The target was a winged helix-turn-helix domain-containing protein from Eubacteriales.

Target sequence: MTHHEFAVLAYLARHPGWVFSASQIYEAVWDRDGEHCGTAVASVISQIRRKLTPDTPKGGYIRTVLGSGYKFESVI

Starting binder sequence: MAEEIYRMVKEAFRDGDLSPAELARIIARTLVRRGMSFDDLIDLGERVNNLGENDPNASDEFKRYHAQFMIHYVISVVEETRRKERAQ

Predicted structure:
């Protein structure tokens, strides 16, 4: 995985079920100068989802919460 | 420890008996049972991830297996940590 892919996944996994905005994820993983953060975060999330196994449920372990952001969803 | 885990990933890929998800669950469960913290397990995972990203001998097929292992490693660390907490 790229550095940003691993870091985003780990950031979300730290607090399962918590919703983080794109700007929160970007500030935690990138530097603070990124005013165009939504595209970068969405691209990384898409790349993580593509690397999940085919038997992973659609949306997988990373959920988009429309209008709010992203969360790590554990089945346990 | 990261080099040992990376060797295990290479061996599992070569042997073909375990999916990335199955291997990740086995390793994460073992390490959680040894008492490693979430932060230590993430730091270890970052080192294993870097070993794969920086390996000049890794094939594209292996890199895909290793990336899937890394994703499922993080997932399994969360699941095994929560499972251990609920059992206590």
């Amino acid at each position: 995985m790229t550095h940003h892919e691993f870091a985003v996944l780990a950031y979300l996994a730290r607090h399962p079920g918590w919703v983080f905005s794109a700007s929160q994820i970007y500030e935690a993983v990138w530097d603070r100068d990124g005013e165009h953060c939504g595209t970068a975060v969405a691209s990384v999330i898409s790349q993580i989802r593509r690397k999940l196994t085919p038997d992973t449920p659609k949306g997988g372990y990373i959920r988009t919460v429309l209008g709010s952001g992203y969360k790590f969803e554990s089945v346990i | 420890m990261a080099e040992e885990i990376y060797r295990m990933v290479k061996e599992a890929f070569r042997d073909g008996d375990l999916s990335p998800a199955e291997l990740a669950r086995i390793i994460a469960r073992t390490l959680v049972r040894r008492g490693m913290s979430f932060d230590d397990l993430i730091d270890l995972g970052e080192r294993v991830n870097n070993l794969g990203e920086n390996d000049p001998n890794a094939s594209d097929e292996f890199k895909r297996y290793h990336a899937q292992f890394m994703i499922h490693y993080v997932i399994s660390v969360v699941e095994e940590t929560r499972r251990k907490e609920r059992a206590q």

All structures, and every gain, loss or lack of change described here, were computed rather than measured.

The first design combined E46Q and E53D in binder helix 3 and left predicted binding about the same. Glutamine lay against target F6 as glutamate had, while the shorter aspartate lost the hydrogen bond to the backbone of target M1. The starting sequence remained the current lead.

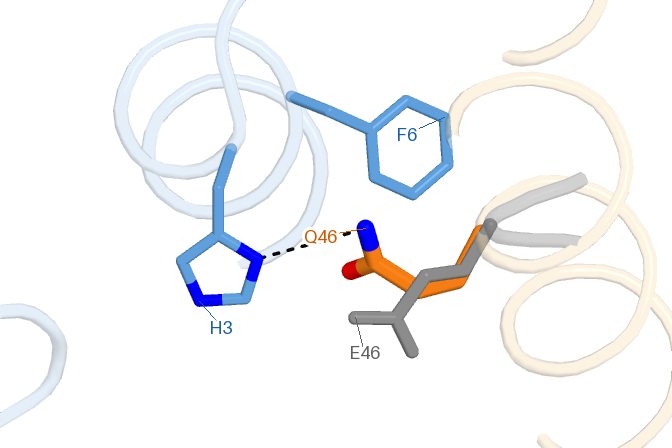
E46Q beside target H3 and F6, with the old side chain gray, the new one orange and target residues blue. These views use one predicted model apiece and draw its polar contacts as dashes; some don't hold up in repeat predictions, and the text doesn't count them.

H72Q and I75S, in helix 4, also came out level in the prediction. Binder Q72 gained a hydrogen bond to target Y61, whereas the small, polar S75 kept contact with Y61 but lost target F72. These effects may have offset each other, and neither replacement was kept.

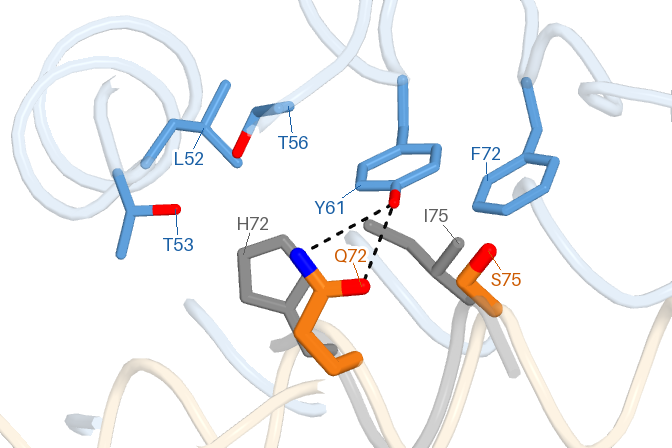
I75S and H72Q with target L52, T53, T56, Y61 and F72.

A67F was predicted to destabilize the complex severely. Alanine in helix 4 had rested against target K51, and phenylalanine reached target M1 as well. However, binder I71 lost target K51 and binder F38 lost target A13, suggesting that the bulky ring pushed the helices out of position.

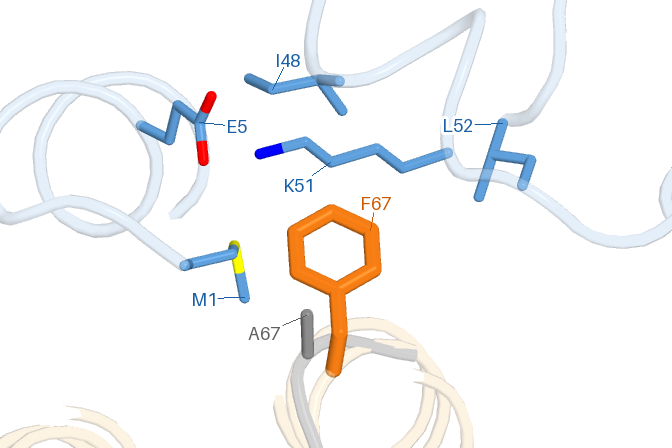
A67F among target M1, E5, I48, K51 and L52.

With G45L and V78T, the modelled interaction got weaker. Leucine in helix 3 met target F6, which glycine had only grazed, but binder N49 and V74 lost that ring. In helix 4, threonine kept valine's contacts with target P16 and F72 but not A13. Either crowding at F6 or a hydroxyl in a nonpolar patch could have been responsible.

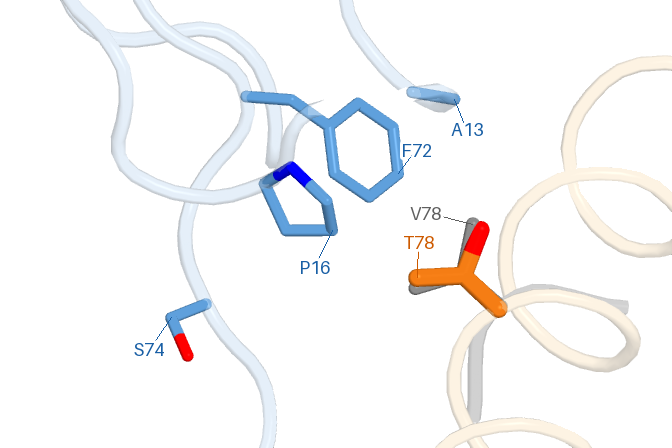
V78T near target A13, P16, F72 and S74.

G45P underperformed by a wide margin in silico. Proline also reached target F6, and again binder N49 lost it, while binder M70 lost target M1. New contacts with target R14 did not compensate. Proline lacks the backbone NH that a helix relies on, so distortion probably added to the crowding.

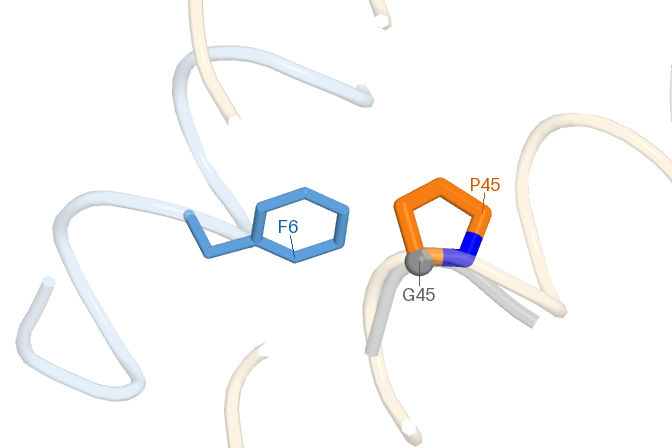
G45P next to target F6.

A design carrying E53R, I71L and R82S was predicted to impair binding. R53 preserved the hydrogen bond to the backbone of target M1 and added contact with T2. Binder L71 no longer reached target L9, and S82 gave up arginine's hydrogen bond to the backbone of target I76, leaving no steady contact. The cost could not be assigned to one replacement.

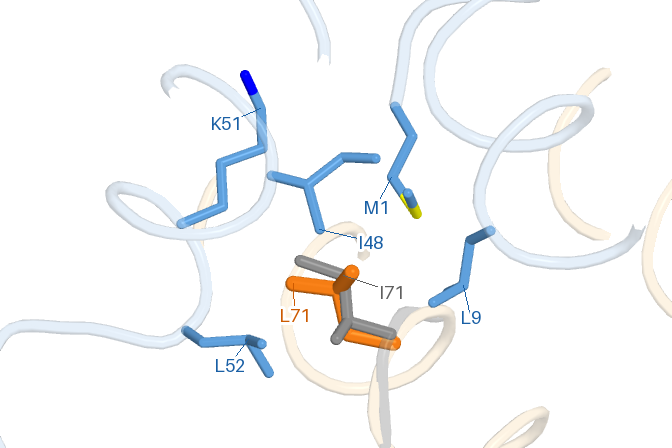
I71L with target M1, L9, I48, K51 and L52.

F38W, in helix 3, made no appreciable difference to the prediction. Tryptophan covered target A13 and R14 just as phenylalanine had, so the larger ring apparently offered nothing extra. It was not carried forward.

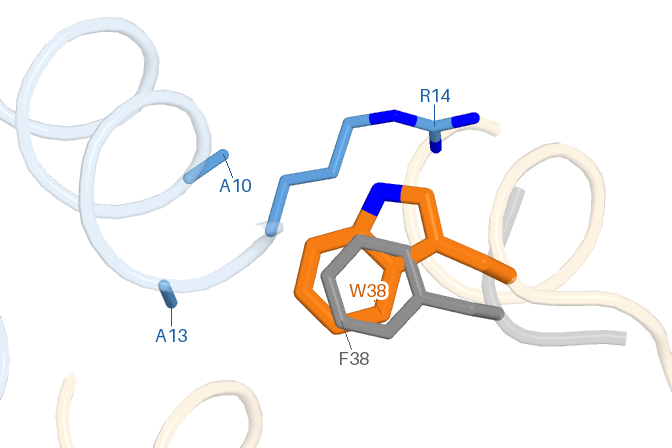
F38W beside target A10, A13 and R14.

F38K was predicted to stabilize the complex and became the current lead. Lysine gave up target A13 but still lay along R14 and hydrogen-bonded to its backbone. Binder I42 now touched both A13 and R14, and binder D43 formed a salt bridge with R14. A slender chain ending in a hydrogen-bond donor seemed to let helix 3 settle better here than either ring had.

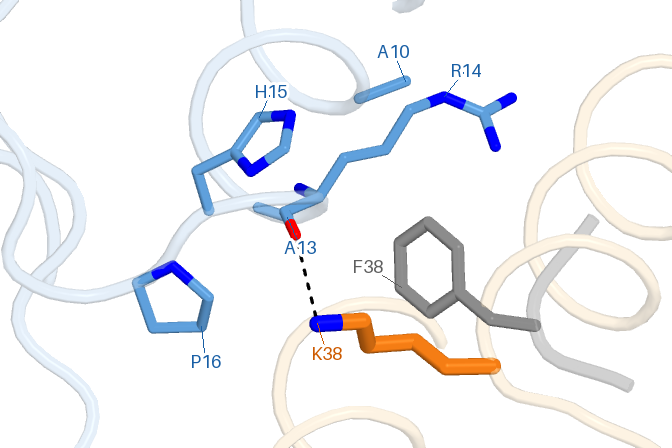
F38K with target A10, A13, R14, H15 and P16.

The pair N49W and Q68D came out far behind the current lead in the prediction. Tryptophan spread over target M1, T2, H3 and F6 but lost asparagine's hydrogen bond to the M1 backbone, as did neighboring binder E53. In helix 4, D68 lost glutamine's contact with target T53. Further away, binder K38 stopped lying against target R14 and D39 lost its salt bridge, suggesting a shifted binder despite new polar contacts elsewhere.

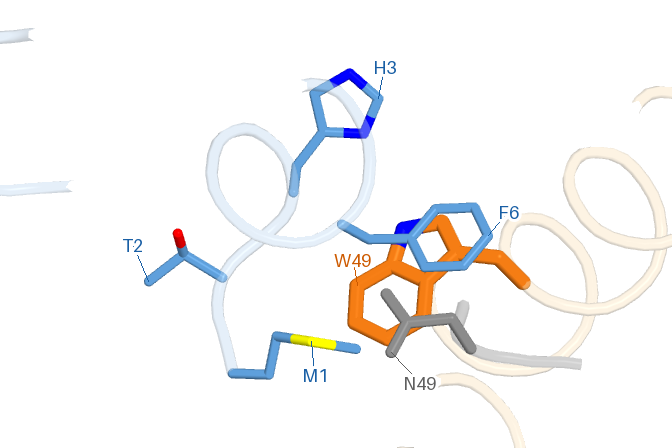
N49W beside target M1, T2, H3 and F6.

M70I, I71A and E79D together outperformed the current lead in silico, and all were carried forward. Binder I70 kept methionine's contacts with target M1 and F6, while A71 retained M1 and L52 but released L9 and K51. Where glutamate had only brushed the target, D79 hydrogen-bonded to target Y61 and S74. Binder A21 and H72 also gained contacts around target L52 and D55. Shorter side chains may have let helix 4 sit closer, although no replacement was tested alone.

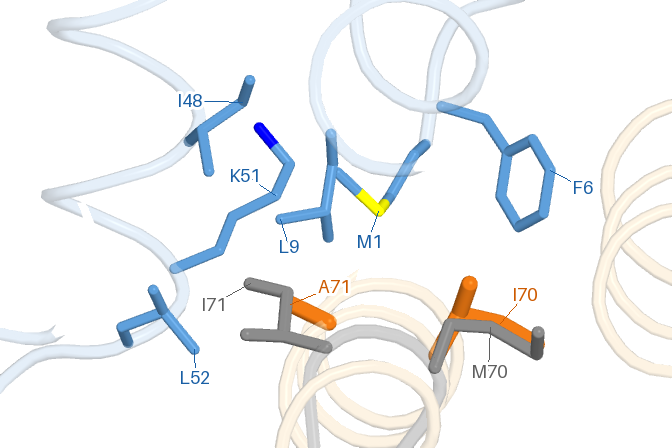
I71A and M70I among target M1, F6, L9, I48, K51 and L52.

The modelled interaction got much weaker with K38V, I42Y and I75M. Valine could not supply lysine's hydrogen bond to the backbone of target R14, Y42 lost target A13, and binder D43 lost its salt bridge. M75 touched target L52, Y61 and F72 as isoleucine had, so the disturbance around R14 seemed the likelier cause.

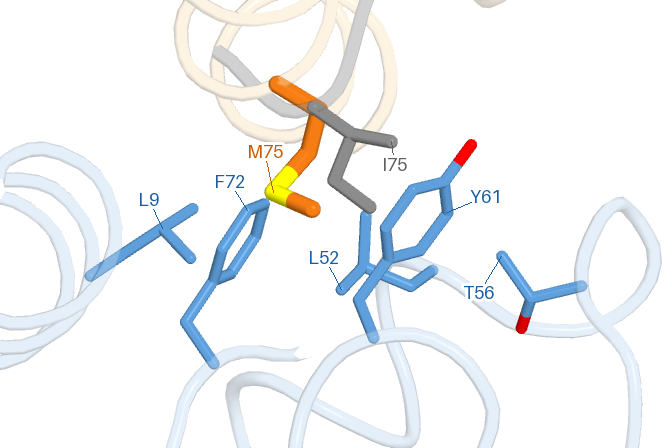
I75M with target L9, L52, T56, Y61 and F72.

D17E was neutral in the prediction and was not kept. This binder loop position made no steady contact with the target as either aspartate or glutamate.

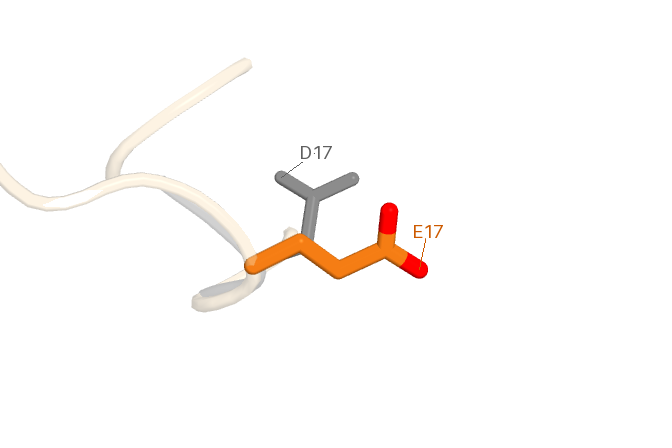
D17E, with no target residue close enough to be drawn.

Combining K38D, A71S and V78M was predicted to impair binding sharply. D38 formed a salt bridge with target R14 in place of lysine's backbone hydrogen bond, and binder D39 lost its own backbone hydrogen bond to R14. S71 kept alanine's contacts, but the longer M78 left target P16 and F72 for A13 and R14. The new charge pairing evidently did not make up for the other changes.

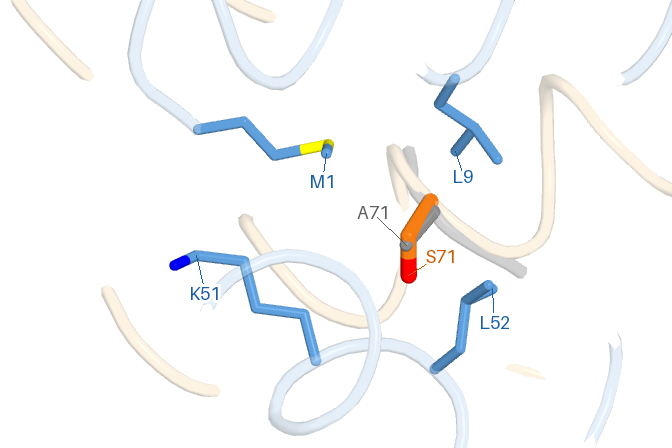
A71S near target M1, L9, K51 and L52.

A21H, K38E and D43R were together predicted to destabilize the complex greatly. H21, in helix 2, touched target D55 as alanine had. E38 hardly reached target R14, and R43 lost aspartate's salt bridge, plausibly because like charges repel. Binder I42 also slipped from target A10 and A13 toward F6.

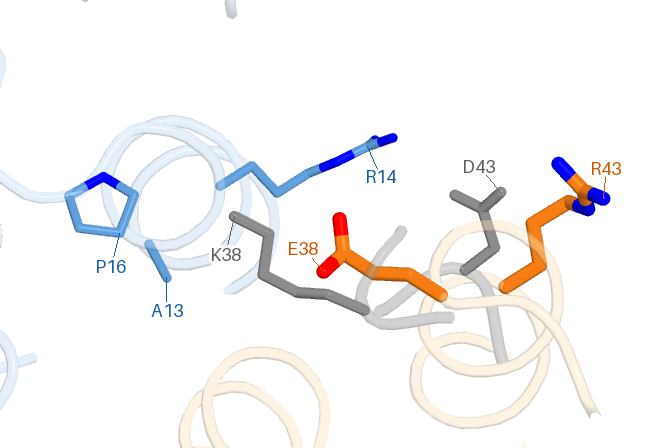
K38E and D43R with target A13, R14 and P16.

A design with I42Q, E46M and R82F fell far behind in the prediction. Q42 hydrogen-bonded to the backbone of target A10 but lost isoleucine's nonpolar contacts with A10 and A13, and the D43 salt bridge disappeared. M46 stayed on target F6. F82 moved from target I76 to P16 and S74, perhaps displacing binder V78, which lost P16.

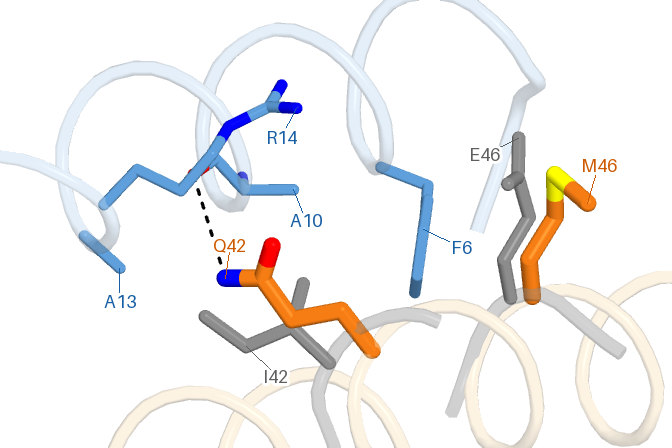
I42Q and E46M beside target F6, A10, A13 and R14.

R82K left the modelled interaction essentially unchanged and was not kept. Lysine still lay against target I76 but lost the hydrogen bond to its backbone. Binder R86 formed one instead, which may have covered the loss.

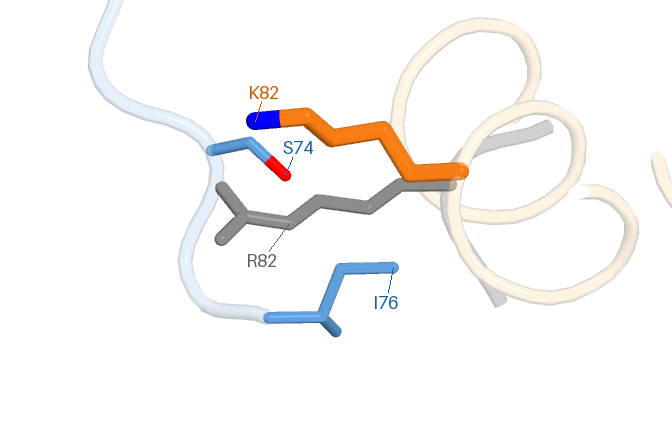
R82K near target S74 and I76.

I75V with R82I was predicted to improve binding, and both were kept. Binder V75 held isoleucine's contacts with target L52, Y61 and F72. I82 offered target I76 a nonpolar surface, while binder R86 again took over the backbone hydrogen bond. The contacts, much like those with R82K, did not clearly explain the gain.

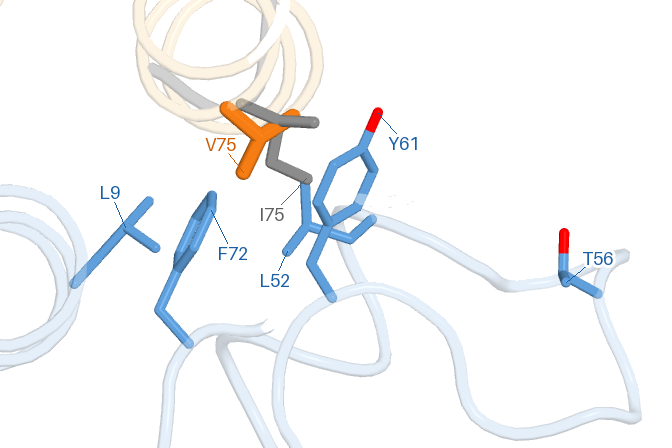
I75V with target L9, L52, T56, Y61 and F72.

This was the best design overall, carrying F38K, M70I, I71A, I75V, E79D and R82I. It came out far ahead of the start in the prediction, with a confidently modelled interface.

Final binder sequence: MAEEIYRMVKEAFRDGDLSPAELARIIARTLVRRGMSKDDLIDLGERVNNLGENDPNASDEFKRYHAQFIAHYVVSVVDETIRKERAQ

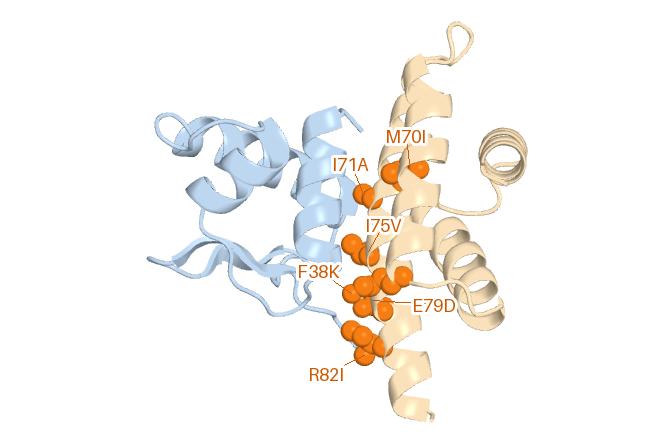
The final complex, with the target pale blue, the binder pale orange and side chains that differ from the start as orange spheres.

The predictions favored compact nonpolar side chains along the center of the interface: binder I42 on target A10 and A13, I70, A71 and V74 across M1, F6, L9 and L52, and V75 and V78 around F72. Binder I82 covered target I76. Around this core they favored well-placed polar groups, with binder K38 bonding to the backbone of target R14 and D39 and D43 pairing with its charge. Binder N49 held the backbone of target M1, D79 bonded to target Y61 and S74, and R86 reached the backbone of I76.

The clearest things to avoid were a bulky ring at binder position 67 and proline at 45. Designs that gave up K38 or I42, reversed the charge at 43, enlarged 45 or 49, or replaced V78 also fared worse in the predictions, although these replacements came in combinations and their individual costs remained uncertain.